# Editing a minibinder against a fungal tyrosine-protein phosphatase domain

The target is a tyrosine-protein phosphatase domain-containing protein from Fungi incertae sedis.

Target sequence: MVAPGIYRSGYPNKKNYPFLKKLKLRSIMYLCPEDYSPENTDFLNMNGIQLFHVKIEPFLEIDQNDIAQALVYILDVRNHPILVHCNKGKHRIGCLVGCLRKLQNWSMTSIFDEYRRFAGTKGRIADQEFIEVFDEKVPFDLKNAPKWLV

Starting binder: DSEIEAYLDEFGVPPDVVEVKSTDDTEIYIYGDGDSSILFFFTYDDDGNLEPFWIEMPMPKEEVLELLQ

Predicted structure:
Amino acid sequence: MVAPGIYRSGYPNKKNYPFLKKLKLRSIMYLCPEDYSPENTDFLNMNGIQLFHVKIEPFLEIDQNDIAQALVYILDVRNHPILVHCNKGKHRIGCLVGCLRKLQNWSMTSIFDEYRRFAGTKGRIADQEFIEVFDEKVPFDLKNAPKWLV
Amino acid sequence: DSEIEAYLDEFGVPPDVVEVKSTDDTEIYIYGDGDSSILFFFTYDDDGNLEPFWIEMPMPKEEVLELLQ
Repeated sequence: MVAPGIYRSGYPNKKNYPFLKKLKLRSIMYLCPEDYSPENTDFLNMNGIQLFHVKIEPFLEIDQNDIAQALVYILDVRNHPILVHCNKGKHRIGCLVGCLRKLQNWSMTSIFDEYRRFAGTKGRIADQEFIEVFDEKVPFDLKNAPKWLV
Repeated sequence: DSEIEAYLDEFGVPPDVVEVKSTDDTEIYIYGDGDSSILFFFTYDDDGNLEPFWIEMPMPKEEVLELLQ
């Protein structure tokens, strides 16, 4: 579980829309550099769902500023319920969640255990190194921050 | 189905612990882990290829089952 108000997933398709409507989403955060699918874009527009497109390249060094920006969005309860996804939901989301756990003051051991649980054999040493060195400021709005954070 | 089992194995989900719910063209597998759950949606495209989708829910399995009603 990421946290109350935050879902993580794989890439949704049109057959998933009846279920996604049940979640009453305010926003979706998409972490891949590619354009969001036209069908999913239409679904968001028809349902008044805000898109946060945070472009993170899968094979380049992850920019700490991109993760910090994503954290600002997900730590604002006005965006909740929020669904966060990339293509497979393992690597870029794993980095994002790992950095969130650093803000929550989790031990690095606990953070890496969570990352590996979802990544399994597909885990990347580079992702774990990114999480370990992450030290960018995350200027979230304390007034609108989730209660489980503060 | 061996393809579904392989997909579930990537998440470390034991096959004998999941709950299954079927609708017209969708199979839903539910794995509960205390206060959270993982849902797996399996559909097939027109060519018969598996279209998986997963989502982690911040609620126990019992609440997910009520949501799916």

All structures and binding outcomes here are computed predictions, not measurements.

## The binder's fourth strand and its surroundings

Step 1. Glu51Lys and Glu56Arg in the binder: keep or toss, on predicted binding?

Result: Either. Predicted binding is about the same, so the starting design stays the baseline. On the fourth strand, position 51 loses its salt bridge to target Lys15. Arg56 brings a like charge near target Arg8 but keeps their backbone hydrogen bond, which may help explain the tolerance.

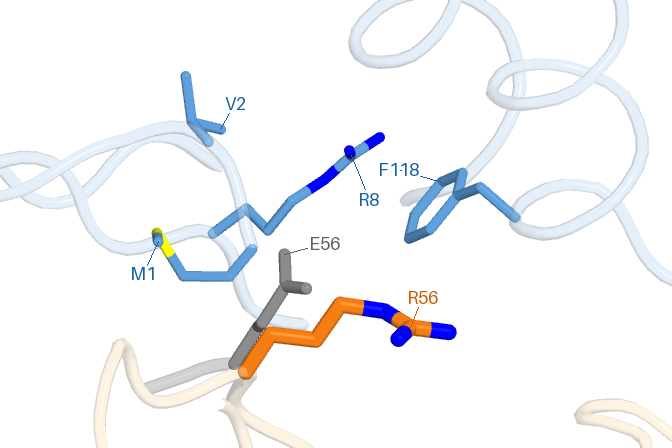
Glu56Arg, with the old side chain gray, the new one orange, and target Met1, Arg8 and Phe118 blue. Here and below, any dashes link polar atoms that lie close in one sampled model; a bond that most other predictions lack is treated as absent in the text.

Step 2. What is the predicted binding outcome of Asp25Asn with Ile55Leu?

Result: No meaningful shift. Leu55 still lies against target Tyr7, Ser9 and Phe19, though no longer Leu83, so a similar hydrophobic side chain appears adequate. Loop position 25 gives up only a faint contact with target Lys15.

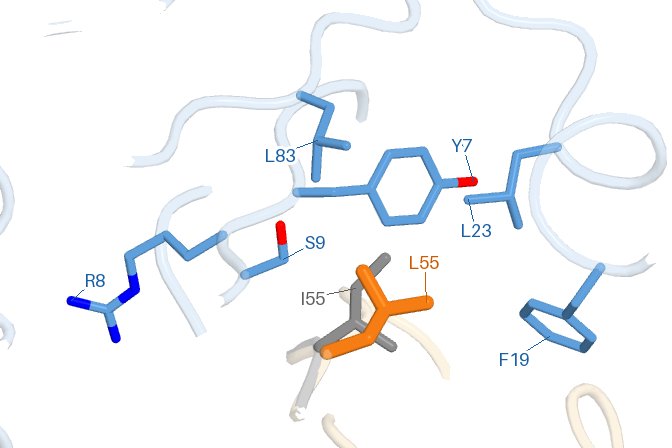
Ile55Leu among target Tyr7, Ser9, Phe19 and Leu83.

Step 3. Evaluate Glu10Gln with Asp45Glu: a better, worse or equivalent binder in the model?

Result: Equivalent. Position 10, in the first helix, only grazes target Lys90 before and after. Position 45, on the third strand, loses its marginal contact with target Lys15, and binder Tyr44 loses its backbone hydrogen bond to that lysine.

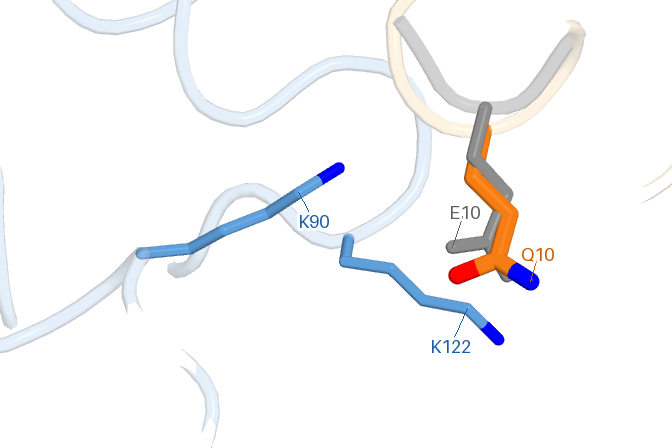
Glu10Gln near target Lys90 and Lys122.

Step 4. Before Glu10Tyr and Leu68Met go on the order sheet, are they predicted to hurt binding?

Result: No, they are essentially neutral. Tyr10 settles against target Lys122, while Met68, in the second helix, preserves the leucine's contact with target Phe19. Losses elsewhere, including binder Trp54's hydrogen bond to the target Lys88 backbone, may offset the new packing.

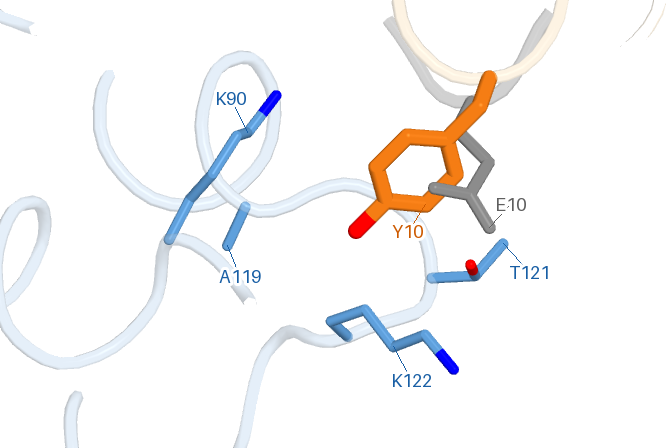
Glu10Tyr near target Lys90, Thr121 and Lys122.

Step 5. What would you expect from Asp45Phe with Phe53Tyr?

Result: Expect roughly unchanged binding. Phe45 rests against target Asn13 and Lys15. Tyr53 keeps the phenylalanine's contacts with target Ser9 through Pro12 and Asn16, and adds a hydrogen bond to Ser9. Binder Tyr44, however, loses its bond to target Lys15. No edit so far carries forward.

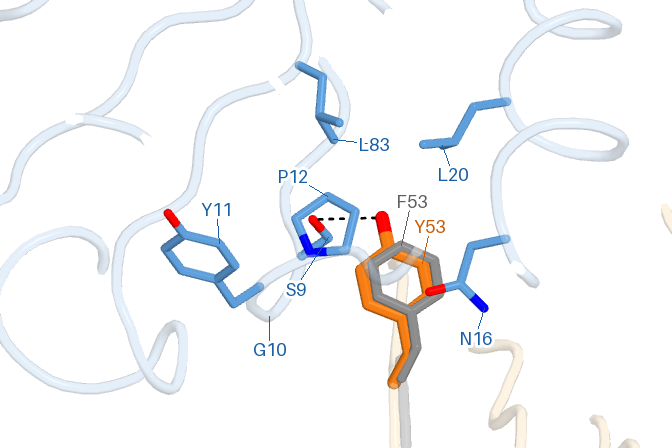
Phe53Tyr beside target Ser9 through Pro12 and Asn16.

Step 6. Val17Ala with Phe53Trp: keep or toss?

Result: Keep; predicted binding improves, and both edits enter the baseline. Trp53 retains the old contacts, extends to target Phe19 and Leu20, and hydrogen-bonds to the target Gly10 backbone. Its larger ring and NH donor are the likely cause, since loop position 17 has no stable target contact, though the edits are not tested separately.

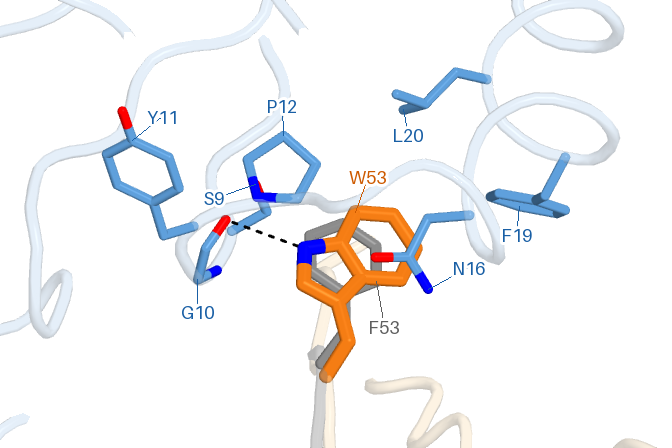
Phe53Trp beside target Gly10, Asn16, Phe19 and Leu20.

## Around target Arg8 and Phe19

Step 7. What happens to predicted binding with Leu39Phe and Glu56Leu?

Result: A reduction. On the third strand, Phe39 loses the leucine's contact with target Phe19. In the current baseline, Glu56 forms a salt bridge with target Arg8 and a hydrogen bond to the target Met1 backbone, and nonpolar Leu56 forms neither. Either edit could be responsible.

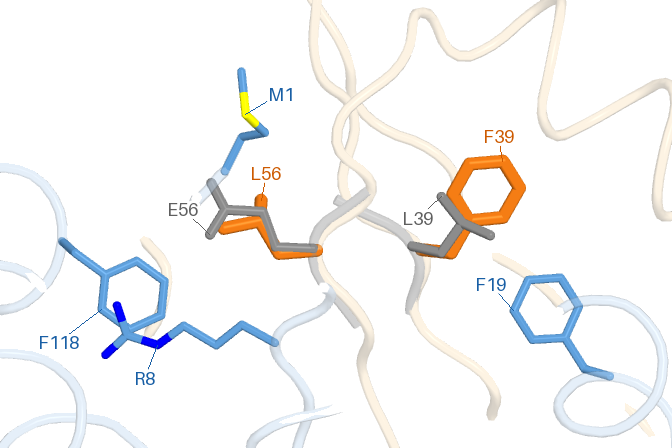
Glu56Leu and Leu39Phe with target Met1, Arg8, Phe19 and Phe118.

Step 8. Evaluate Thr43Phe with Glu56Asp: better, worse or equivalent?

Result: A worse binder, by prediction. Phe43, on the third strand, meets target Lys15 as threonine does. Asp56 keeps the negative charge but loses the salt bridge to target Arg8 and the hydrogen bond to target Met1, perhaps because it is one carbon shorter.

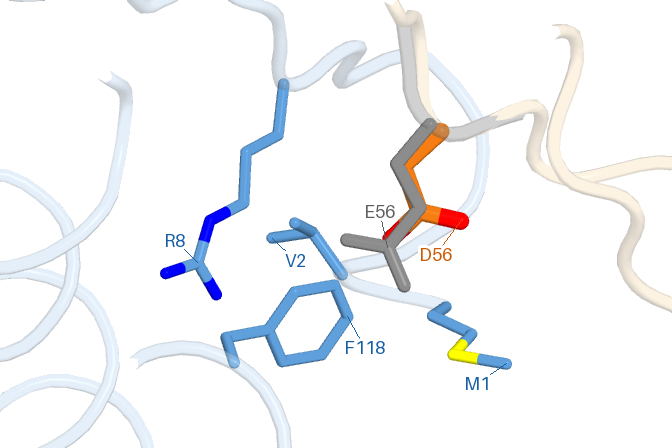
Glu56Asp near target Met1, Arg8 and Phe118.

Step 9. Before ordering Phe41Asp with Met57Trp, should we expect them to hurt binding?

Result: Yes, predicted binding suffers badly. Asp41, on the third strand, gains a hydrogen bond to target Asn16 but sets a charge against hydrophobic target Phe19. Where Met57 touches target Tyr7, Phe19 and Leu23, bulky Trp57 reaches only Leu23. Binder Ile55 also parts from target Tyr7 and Phe19. Both edits plausibly disrupt this nonpolar patch.

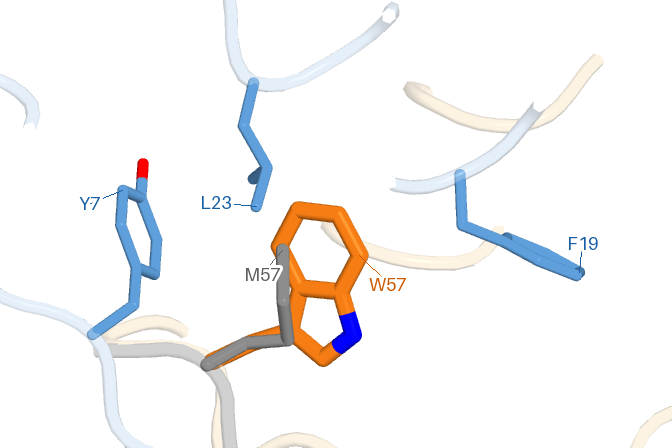
Met57Trp with target Tyr7, Phe19 and Leu23.

Step 10. What would you expect if Leu39Lys and Leu68Ala were applied?

Result: Expect much weaker binding, most likely. Both leucines lean on target Phe19 in the baseline. The variant cannot be placed reliably on the target, so its contacts are unknown. Adding a charge and removing hydrophobic bulk probably spoil the cover around that ring.

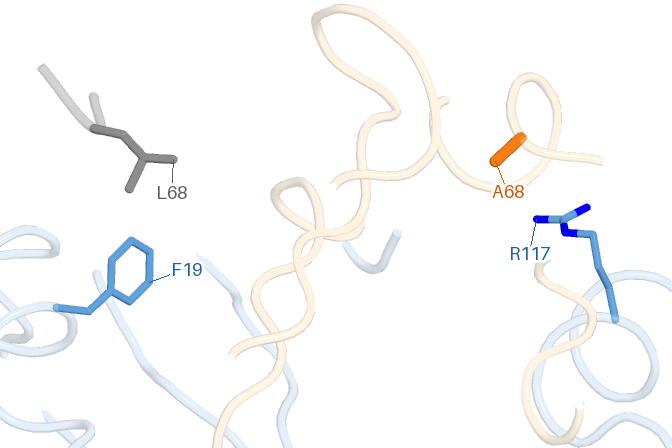
Leu68Ala, laid onto the earlier design's pose, with target Phe19 and Arg117.

Step 11. Trp53Arg with Glu56Met: keep or toss?

Result: Toss; predicted binding worsens sharply. Arg53 hydrogen-bonds to the target Tyr11 backbone and touches target Asn13 and Asn16, but abandons most of the tryptophan's footprint, including target Phe19 and Leu20. Met56 loses the salt bridge to target Arg8 and the hydrogen bond to target Met1. Lost packing and lost polar contacts may both contribute.

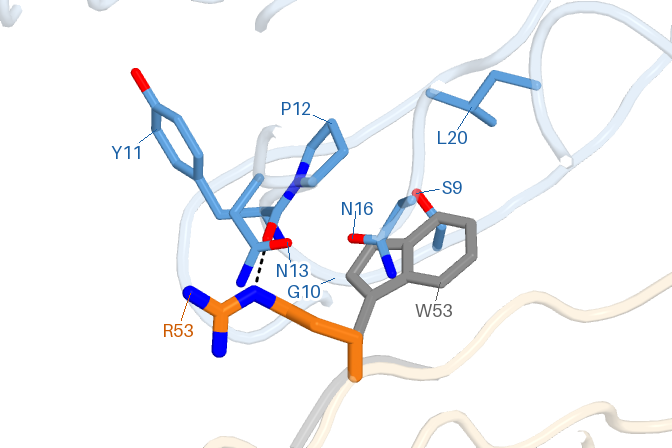
Trp53Arg near target Gly10, Tyr11, Asn13 and Asn16.

Step 12. What is the predicted binding outcome of the binder edits Tyr7Met and Phe41Leu?

Result: An improvement, and both join the baseline. Leu41 maintains contact with target Phe19, while binder position 7, in the first helix, has no lasting target contact either way. In the loop after the fourth strand, binder Pro58 now meets target Ile6 and binder Met59 meets target Tyr7, although binder Leu67 leaves target Phe19. The binder may seat itself differently, but neither edit can be credited alone.

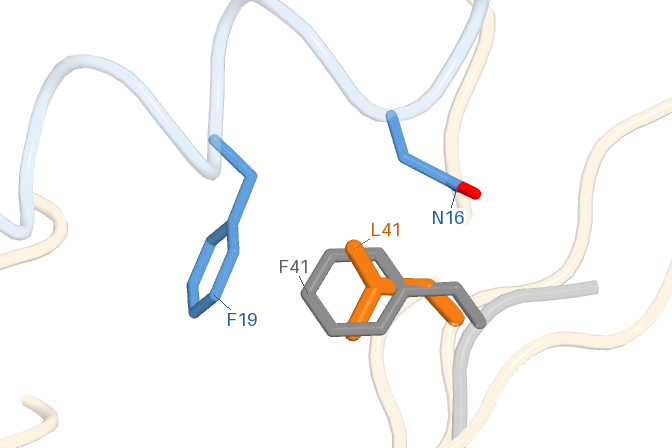
Phe41Leu beside target Asn16 and Phe19.

Step 13. Evaluate Leu41Phe with Trp53Phe: better, worse or equivalent in predicted binding?

Result: Worse. Phe41 still touches target Phe19, but Phe53 loses target Phe19 and Leu20 and the hydrogen bond to target Gly10. The newly gained loop contacts also disappear. Because binder Met7 and Ala17 remain, this reversal shows that Leu41 and Trp53, taken together, contribute to the predicted advantage.

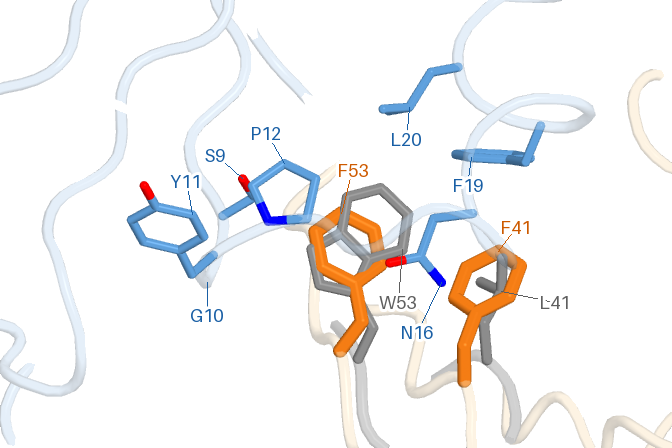
Trp53Phe and Leu41Phe with target Gly10, Asn16, Phe19 and Leu20.

## The binder's first helix and target Lys90

Step 14. Before Glu10Asp and Ser36Asn are ordered, does the model say they hurt binding?

Result: Yes, predicted binding suffers. Glu10 forms a salt bridge with target Lys90 in this baseline, and Asp10 keeps it. Asn36, on the third strand, touches target Met1 just as serine does. The contacts do not explain the decline.

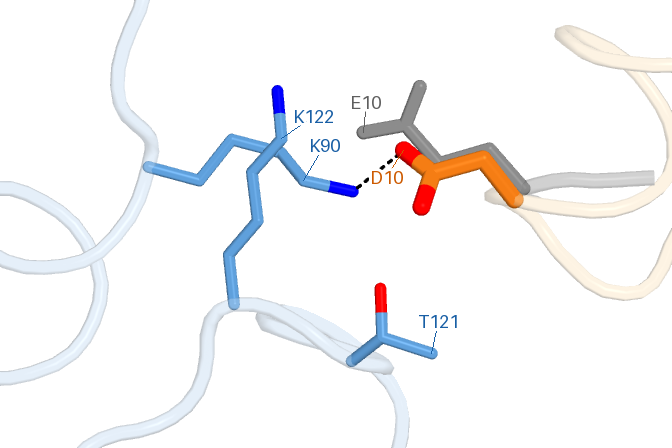
Glu10Asp near target Lys90, Thr121 and Lys122.

Step 15. What would you expect from Phe11Tyr with Tyr44Phe on the binder?

Result: Expect weaker binding, probably. Binder position 11 gains a hydroxyl and still lies against target Lys90. Position 44 loses one and keeps its backbone hydrogen bond to target Lys15. Again, the contacts offer no explanation.

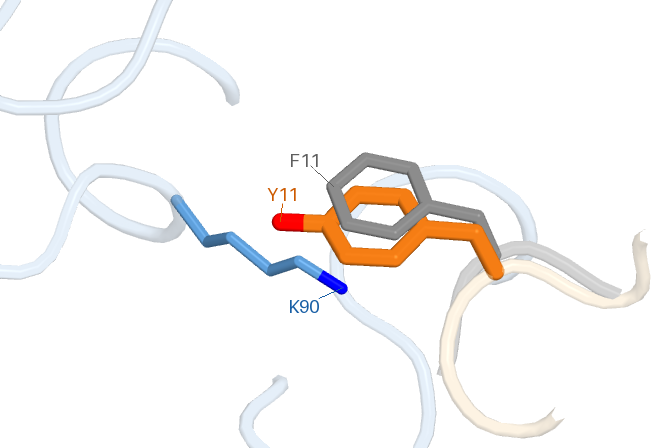
Phe11Tyr beside target Lys90.

Step 16. Glu10Asn with Glu56Ala: keep or toss?

Result: Toss; predicted binding worsens. Removing the negative charges breaks the salt bridges to target Lys90 and Arg8. Ala56 retains backbone pairing with target Arg8 but loses the hydrogen bond to target Met1, and binder Leu41 slips off target Phe19. Lost charge pairing is a plausible cause, though each edit's share is unknown.

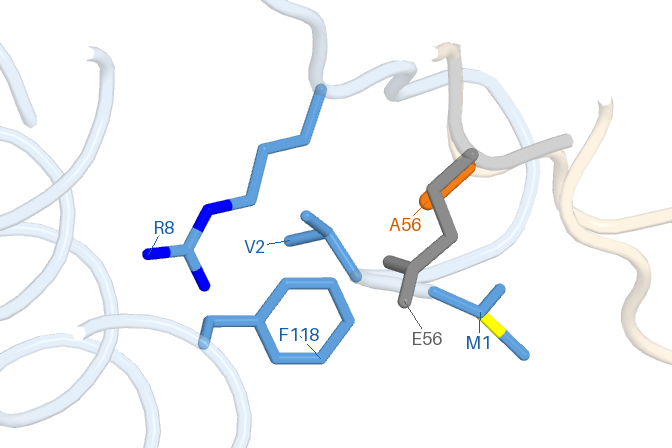
Glu56Ala near target Met1, Arg8 and Phe118.

## Along target Met1 to Asn13

Step 17. How does predicted binding respond to Ser36Gly with Glu51Asp?

Result: No meaningful shift, so the baseline stands. Asp51 hydrogen-bonds to target Asn13, which the glutamate only brushes. Gly36, lacking a side chain, scarcely reaches target Met1, and binder Glu56 loses its hydrogen bond there. Binder Asp35 now touches that methionine, so gains and losses may balance.

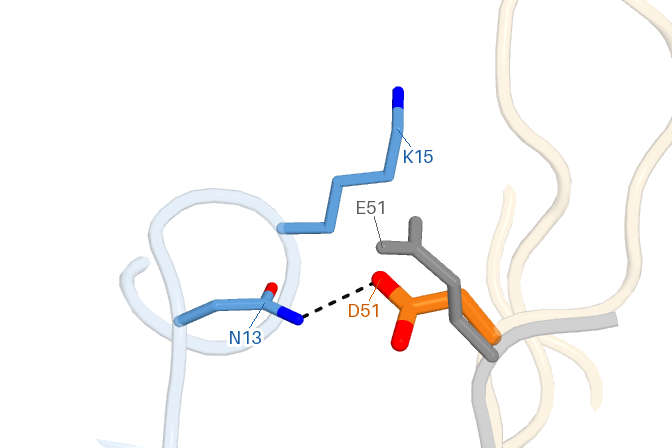
Glu51Asp near target Asn13 and Lys15.

Step 18. Evaluate Glu51Gln with Trp54Pro: a better, worse or equivalent binder?

Result: A worse binder in the model. Position 51 stays at the fringe of the interface. Trp54 lies across target Arg8, Ser9, Gly10 and Phe118, whereas Pro54 holds only Gly10, with the backbone hydrogen bond intact. The lost aromatic surface is the likelier cause, perhaps compounded by proline's poor fit in a strand.

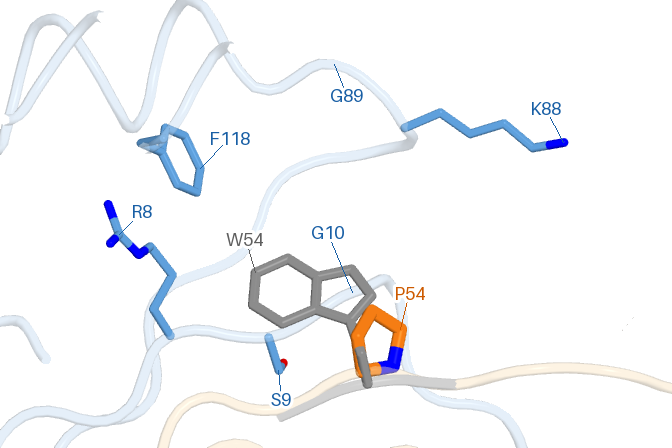
Trp54Pro with target Arg8, Ser9, Gly10 and Phe118.

## The whole interface

The best design by predicted binding is the baseline from step 12, carrying Tyr7Met, Val17Ala, Phe41Leu and Phe53Trp. Its interface is modelled with confidence.

Final binder: DSEIEAMLDEFGVPPDAVEVKSTDDTEIYIYGDGDSSILFLFTYDDDGNLEPWWIEMPMPKEEVLELLQ

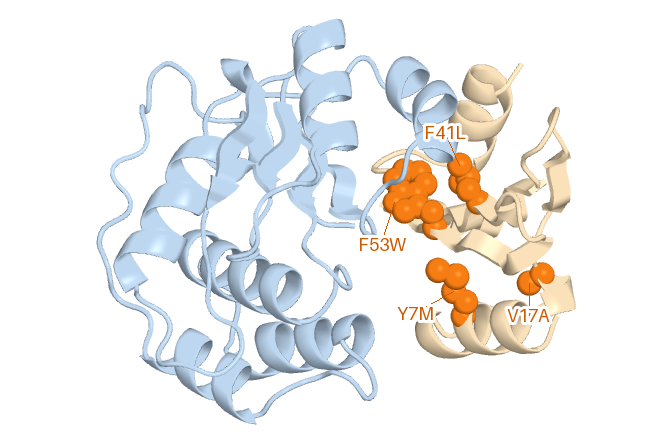
The final complex, with the target pale blue, the binder pale orange, and side chains that differ from the start as orange spheres.

The predictions favor a binder whose fourth strand pairs with the target backbone, through position 54 at target Gly10 and position 56 at target Arg8. They favor tryptophan at 53 and 54 for broad packing, with Trp53 also hydrogen-bonding to target Gly10. Glutamate is the safest choice at 56, where it reaches target Met1 and Arg8. That preference is tentative, since every replacement comes with another edit and the arginine variant is neutral in the starting design.

Around target Phe19, the predictions favor nonpolar side chains of moderate size: leucine at binder positions 39, 41 and 68, isoleucine at 55 and methionine at 57. Similar residues appear tolerated at 55 and 68, while positions 45 and 51 accept quite different chemistry. Near target Lys90, they support keeping binder Glu10 and Phe11, although position 10 is permissive in the starting design.

Judging from paired edits, the changes to avoid are charges or lost packing beside target Phe19, bulky rings at binder positions 39 and 57, arginine at 53 and proline at 54.